# Designing a minibinder against pseudouridine-5'-phosphate glycosidase

A threonine followed by two glycines marks one end of this site on pseudouridine-5'-phosphate glycosidase. It sits in a strand whose backbone is available for hydrogen bonding, beside a largely nonpolar helical surface. All structures and binding effects here are computational estimates that only experiments could confirm.

Target sequence: MHALTIRQTLSRAFSSQSRGLSRLTAVRERGAPIDVHPEVEDALATNKPVVALETALTTHGLPPPVNLDVTKALETCVRQSGAVPATIGVVGGRVKIGLRDADLERLADVTRQPRSVKISRRDIAPALALKADGGTTIAATTIFAAMAGIKIFATGG

Starting binder: EKIIKIGKNLYAIKVEVNGYPIVVIEDKKTGEAIAVVNLGPIKATEKEIEEAKKKAKEILKKQ

In silico complex, binder last:
């Protein structure tokens, strides 16, 4: 038996990413408030590796400035592994698949009012309707990553 | 580069356990892993997480 290498495992995981872009287009055409960072969109369209990252750690799991510093370090670790980070969160009631630095800083700022909410699966619809800011848990992050065809999720332990 | 300094005592250490890339966020002052993040497509087991923490501690100790 041959053990699979990390490269082979990643290659197998990415073989179906293109189908997710079709689903996302259909949902966005119906008016769903989802924004995809251009870098993430390009990576998905060209079958480059993408890793989804949650933001509940950023908004609720770690104190500032550690919360932002850890999140950015995780993005750097993803890039060092040869993949594009897609950090996922909700800003102003819009799902961001790949947060821009300014929005990530906004989510990390625990002093802002109204306070960011923690968004699990059941919180998604209310958070979008209320135009909330929120850090997504792994469950909510997984939902949006799957919609975009992202097959690799960073999981906290 | 396996190590990223992210604060005065805070480091992100990328290790490999059973072929899976795992990132340990460690406070060097306390030796405590404040976060462990699996970057692979398969969830890490408890044993793999503990192995990652052990490897990260050893790597950071050499700094």

The binder has four strands and a helix. Its fourth strand pairs with the target's Thr155 and Gly157, while side chains from the sheet cover the target helix running from about Val66 to Ser81. Each mutant is compared with the baseline, meaning the best design so far.

## The sheet and its flanking helix

Y20E, in the binder's third strand, leaves predicted binding essentially unchanged. Tyr20 has no consistent target contact to lose at this stage. The glutamate mutant cannot be placed reliably, so the result is uncertain and the baseline stays.

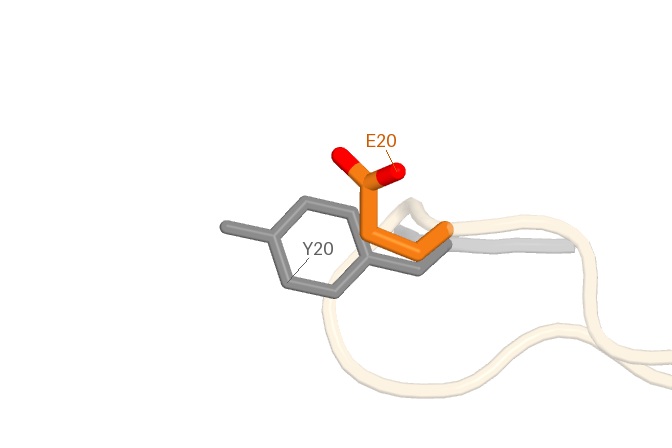
Y20E, with the old side chain gray and the new one orange; target residues would be blue, but none is near enough to draw. In every panel, a dashed line is a polar contact in that particular model; the discussion ignores those that don't recur across predictions.

K8E, K14L and K57R together also leave predicted binding about level. Binder positions 8 and 57 stay clear of the target. Lys14 gives up a hydrogen bond to the target's Ser81, and leucine only grazes Ile6, Cys77 and Ser81 there. New contacts from the binder's Gly19 and Pro41 may compensate, but the replacements are not kept.

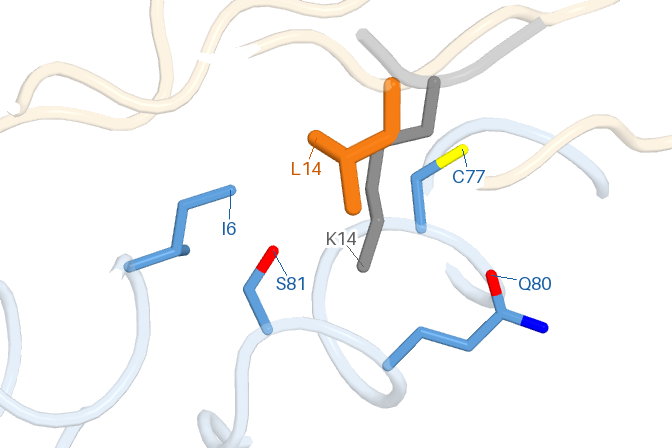
K14L beside the target's Ile6, Cys77, Gln80 and Ser81.

With I49Y, in the binder's helix, predicted binding is improved. Isoleucine makes no lasting contact, whereas tyrosine hydrogen-bonds to the target's Thr155, including its backbone, and lies against Gly156 and Gly157. Glycines leave the backbone exposed, which probably suits a flat ring with a polar tip. Tyr49 joins the baseline.

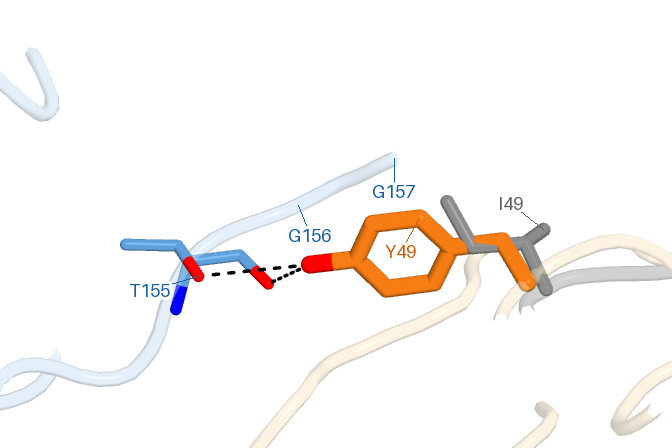
I49Y with the target's Thr155, Gly156 and Gly157.

E16V, in the second strand, improves predicted binding and is carried forward too. The glutamate has no regular partner, while valine settles against the target's Thr5 and Ile6. A small nonpolar side chain plausibly covers that patch better than a charged one, and valine also favors strands.

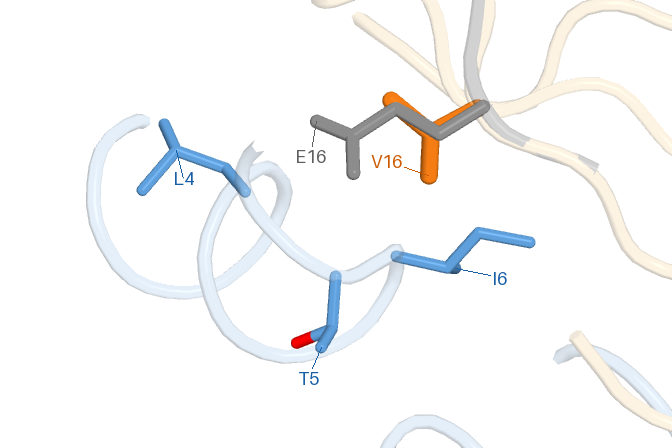
E16V near the target's Leu4, Thr5 and Ile6, with the old binder laid onto the new pose.

## The face over the target helix

K14Q sharply reduces predicted binding. In the current baseline, Lys14 lies along the target's Ile6 and Cys77 and hydrogen-bonds to Gln80. Glutamine keeps none of this and bonds to Ser81 instead. Lysine's combination of a long hydrocarbon stem and a polar end seems useful in this pose.

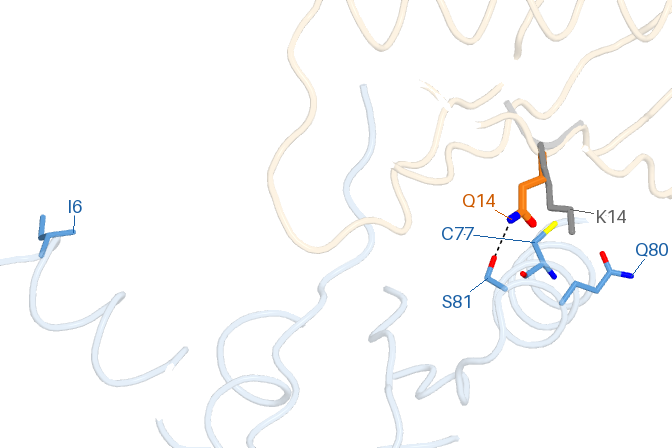
K14Q among the target's Ile6, Cys77, Gln80 and Ser81.

Combining I6F, K14W and I25G greatly reduces predicted binding, and no dependable pose emerges. In the baseline, the binder's Ile6 touches the target's Ala73, Ile25 touches Val70, and Lys14 makes the contacts just described. Two bulky rings and a lost side chain could each disturb the fit, but their effects cannot be separated.

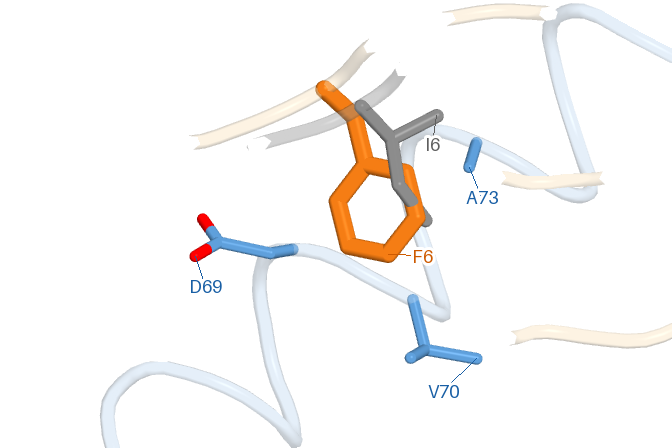
I6F facing the target's Asp69, Val70 and Ala73.

For K14L, G40S and Y49I, predicted binding is again much reduced, with the placement uncertain. This mutant removes both Lys14 and the tyrosine at the target's Thr155. It also adds a side chain where Gly40 skims the target's Leu10, Ile152 and Phe153. Any of these could contribute.

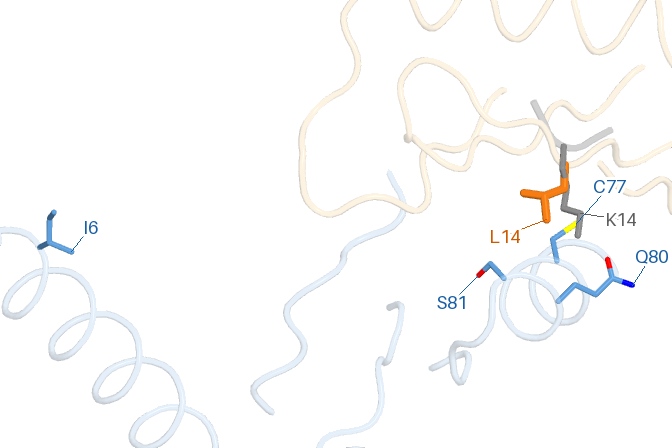
K14L with the target's Ile6, Cys77, Gln80 and Ser81.

V23I, in the third strand, reduces predicted binding. Both side chains rest against the target's Leu74 and Cys77, but the binder's Lys14 loses its own contact with Cys77. The extra methyl group may crowd a space that valine already fills.

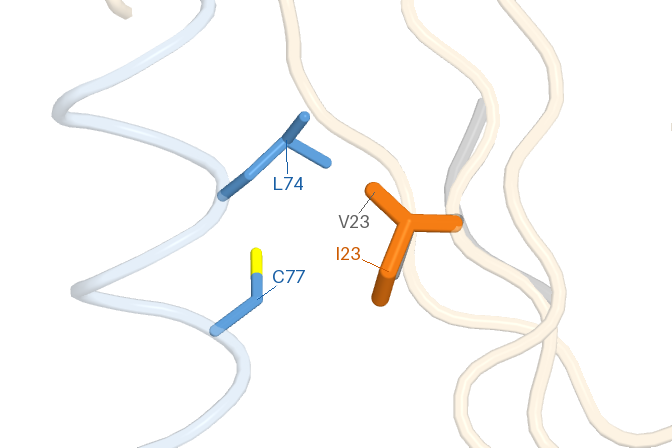
V23I against the target's Leu74 and Cys77.

Predicted binding is heavily reduced by L39A, and the pose becomes unreliable. Leu39 reaches from the fourth strand to the target's Cys77 and Val78. Alanine is probably too short to fill this nonpolar space.

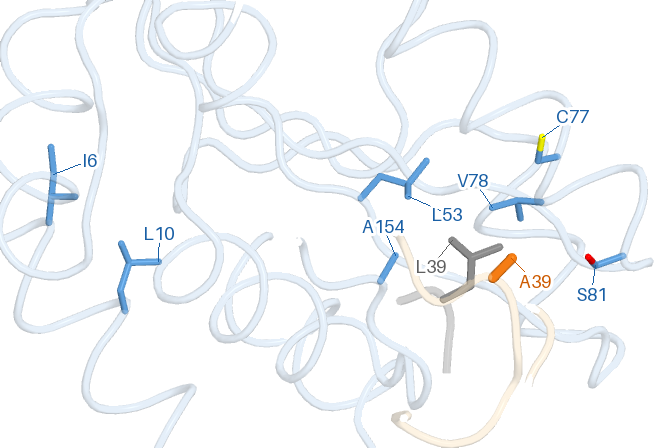
L39A near the target's Cys77, Val78 and Ala154.

The binder replacement L10Y reduces predicted binding. Leucine and tyrosine both meet the target's Val66, so the contacts do not explain the loss. Val16 and Tyr49 remain the only replacements kept so far.

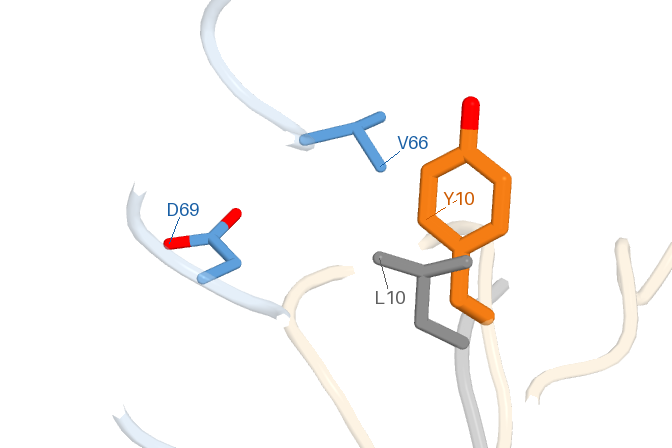
L10Y beside the target's Val66 and Asp69.

## The two edges of the sheet

G7R, L39I and K43P together improve predicted binding, and all three enter the baseline. Where glycine makes no contact, Arg7 lies against the target's Pro65 and forms a salt bridge with Asp69. Ile39 keeps the target's Val78 but drops Cys77, and loop position 43 stays off the interface. The charge pair is an attractive explanation, though this mutant cannot assign the credit.

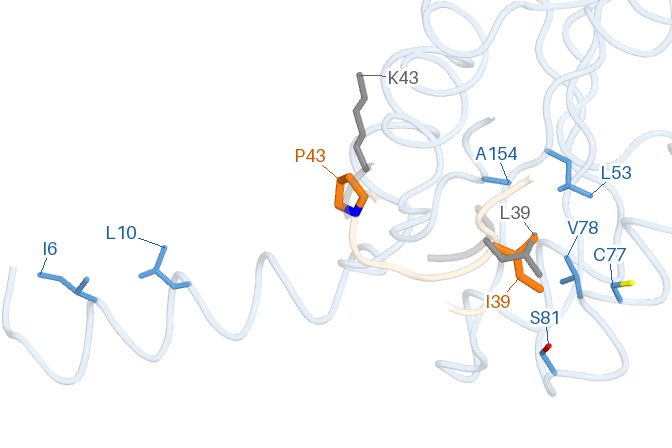
L39I and K43P, with target residues including Cys77, Val78 and Ala154.

Y49L causes a large reduction in predicted binding. Tyrosine's hydrogen bonds to the target's Thr155 and its cover over Gly156 and Gly157 all disappear, and leucine finds no substitute. Being hydrophobic is evidently not enough here; the ring's reach and hydroxyl probably both matter.

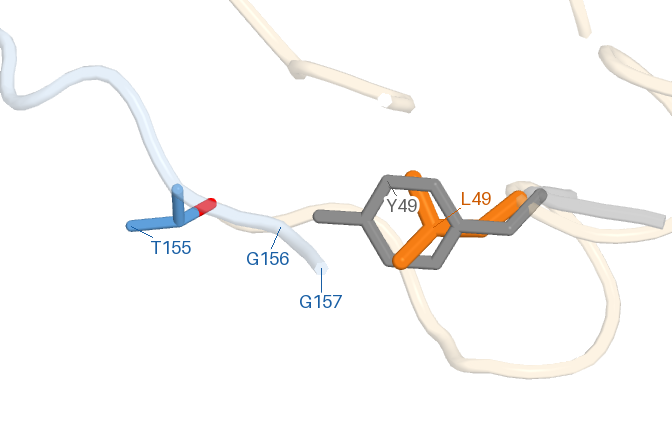
Y49L opposite the target's Thr155, Gly156 and Gly157.

With I6L, I39V and Y49D, predicted binding is strongly reduced and no trustworthy complex is obtained. The replacements reshape the side chain over the target's Asp69 and Ala73, shorten the one at Val78, and remove the tyrosine. Given Y49L, losing that ring could be sufficient, but the others may add to the cost.

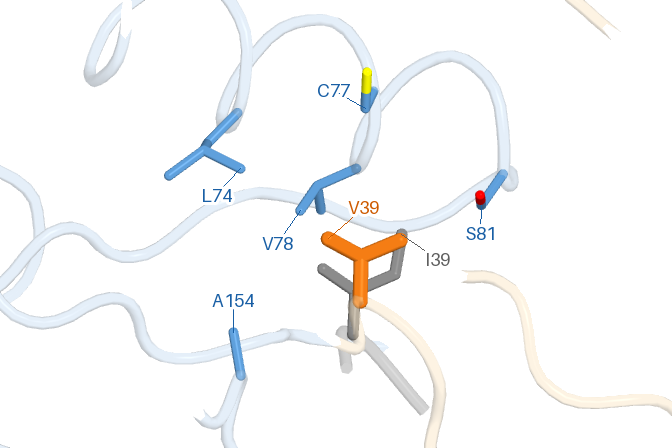
I39V near the target's Leu74, Cys77, Val78, Ser81 and Ala154.

R7S reduces predicted binding. Serine keeps neither the contact with the target's Pro65 nor the salt bridge to Asp69. This single replacement supports a real contribution from arginine's length and positive charge.

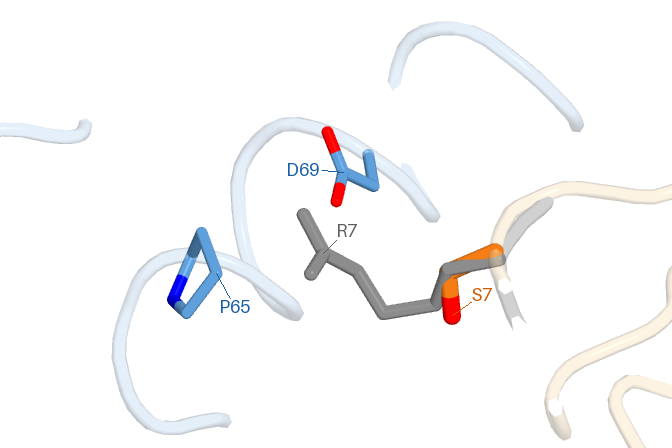
R7S with the target's Pro65 and Asp69.

## The strand pairing and its surroundings

Predicted binding is greatly reduced with N38D. Aspartate preserves the backbone hydrogen bond to the target's Thr155 and even adds another bond to it. However, the pose shifts, and the binder's Tyr49 loses its hold on Thr155 and Gly156. A negative charge may be poorly accommodated here, despite the extra bond.

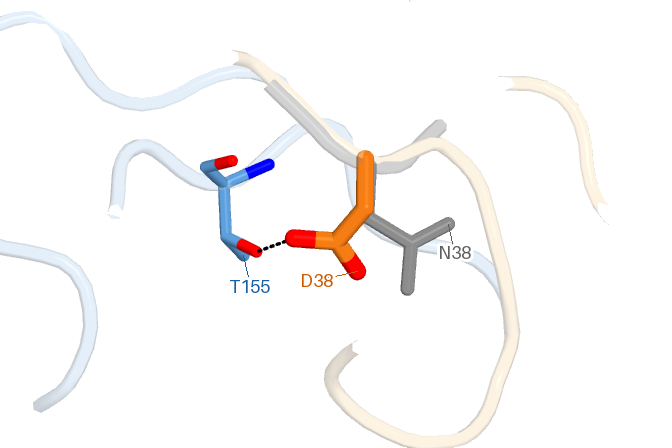
N38D at the target's Thr155, with the old binder laid onto the new pose.

K2R, I6L and Y49S reduce predicted binding by a wide margin. Binder position 2 loses a faint contact with the target's Gln80, while Leu6 keeps Asp69 and Ala73 and adds Val70. Ser49 makes none of tyrosine's contacts, so a hydroxyl on a short side chain seems inadequate. The fourth strand gains contacts with the target's Val51, Phe153 and Thr155, without rescuing the mutant.

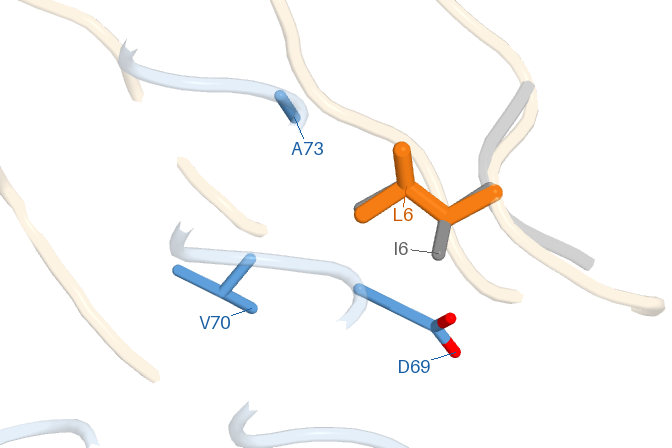
I6L by the target's Asp69, Val70 and Ala73, with the old binder laid onto the new pose.

The combination I4W, K14Y and I39M leaves predicted binding far lower. Tryptophan trades Ile4's contact with the target's Thr76 for glancing ones at Ala73, Thr76 and Gln80. Tyr14 loses the hydrogen bond that lysine makes to Ser81 in this baseline, while Met39 keeps Val78 and adds Ala154. The rings appear poorly seated, though no single replacement can be blamed.

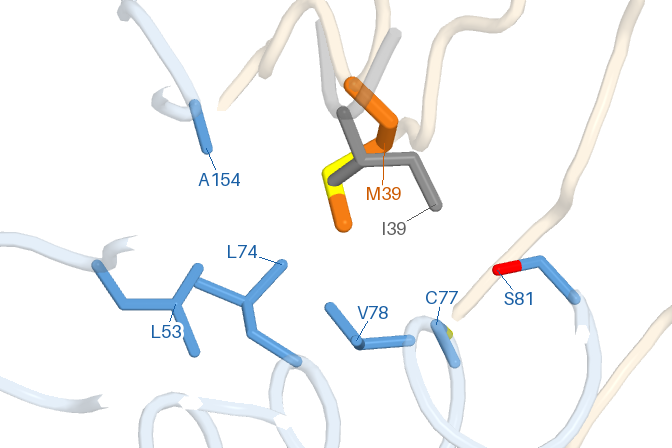
I39M with target residues including Val78 and Ala154.

K14L, K47E and Y49I together reduce predicted binding. Leu14 only brushes the target's Cys77 and Ser81, and binder position 47 remains out of contact. Ile49 touches Gly157 but cannot supply tyrosine's hydrogen bonds. The fourth strand again gains the target's Val51 and Phe153, while Arg7 loses Pro65. The baseline stays as it is.

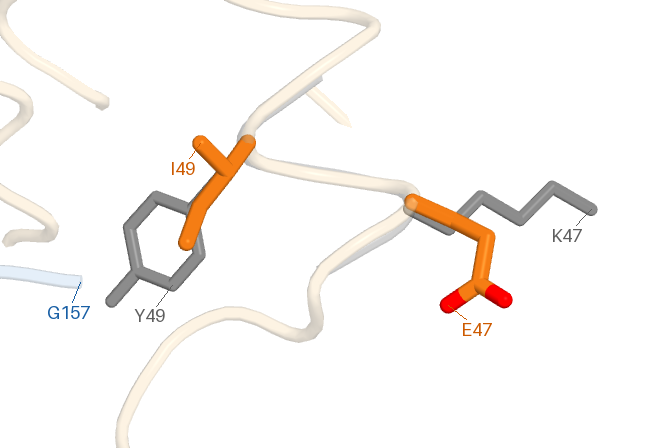
Y49I and K47E, with the target's Gly157 and the old binder laid onto the new pose.

With P21N, A35L and N38K, predicted binding is improved, and all three are kept. Asn21 newly grazes the target's Ser81, and Leu35 lightly meets Leu57, Val70, Leu74, Gly156 and Gly157. Lys38 preserves the backbone bond to Thr155. The binder's Tyr20, Val37 and Ile39 gain the target's Ile6, Thr155 and Val51, respectively.

Broader nonpolar coverage may explain the gain, but no replacement is isolated. Tyr49 loses its Thr155 bonds and its packing against Gly156 here too, now bonding to the Gly156 backbone. Those losses alone therefore seem not to explain N38D.

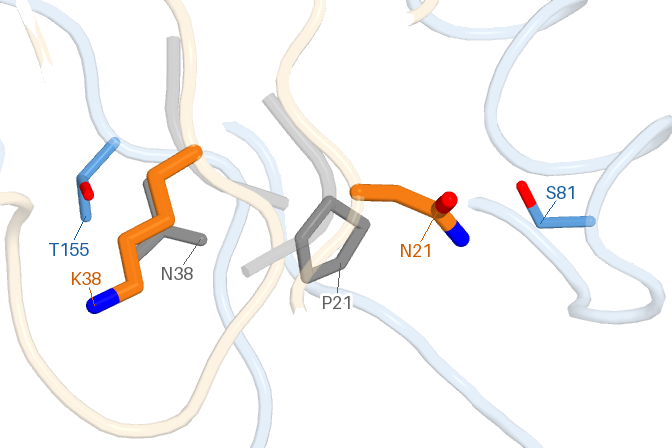
N38K and P21N with the target's Ser81 and Thr155, the old binder laid onto the new pose.

## What the target wants

That last mutant is the best design overall, with a confidently modelled interface and predicted binding much improved over the start. It carries G7R, E16V, P21N, A35L, N38K, L39I, K43P and I49Y.

Final binder: EKIIKIRKNLYAIKVVVNGYNIVVIEDKKTGEAILVVKIGPIPATEKEYEEAKKKAKEILKKQ

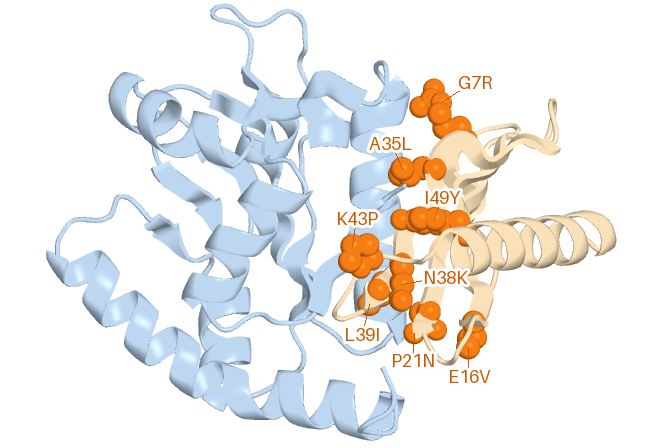
The final complex, with the target pale blue, the binder pale orange and the side chains that differ from the start as orange spheres.

The predictions favor a binder strand paired along the target's backbone, with Val36, Lys38 and Gly40 bonding to Gly157, Thr155 and Phe153. Beside it they favor tyrosine at binder position 49, covering the glycine end and hydrogen-bonding there.

Over the target helix they favor aliphatic side chains at binder positions 4, 6, 10, 23, 25 and 37, and leucine or isoleucine at 39. Valine at 16 helps when introduced, although its contacts do not persist in the final model. The polar margins suit long, positive side chains: Arg7 for the target's Asp69, and Lys14 near Gln80 and Ser81.

The predictions argue against losing the binder's Tyr49, shortening position 7, shrinking 39 to alanine, or placing aspartate at 38 or glutamine at 14. They also disfavor isoleucine at 23 and tyrosine at 10, where extra bulk brings no new target contact.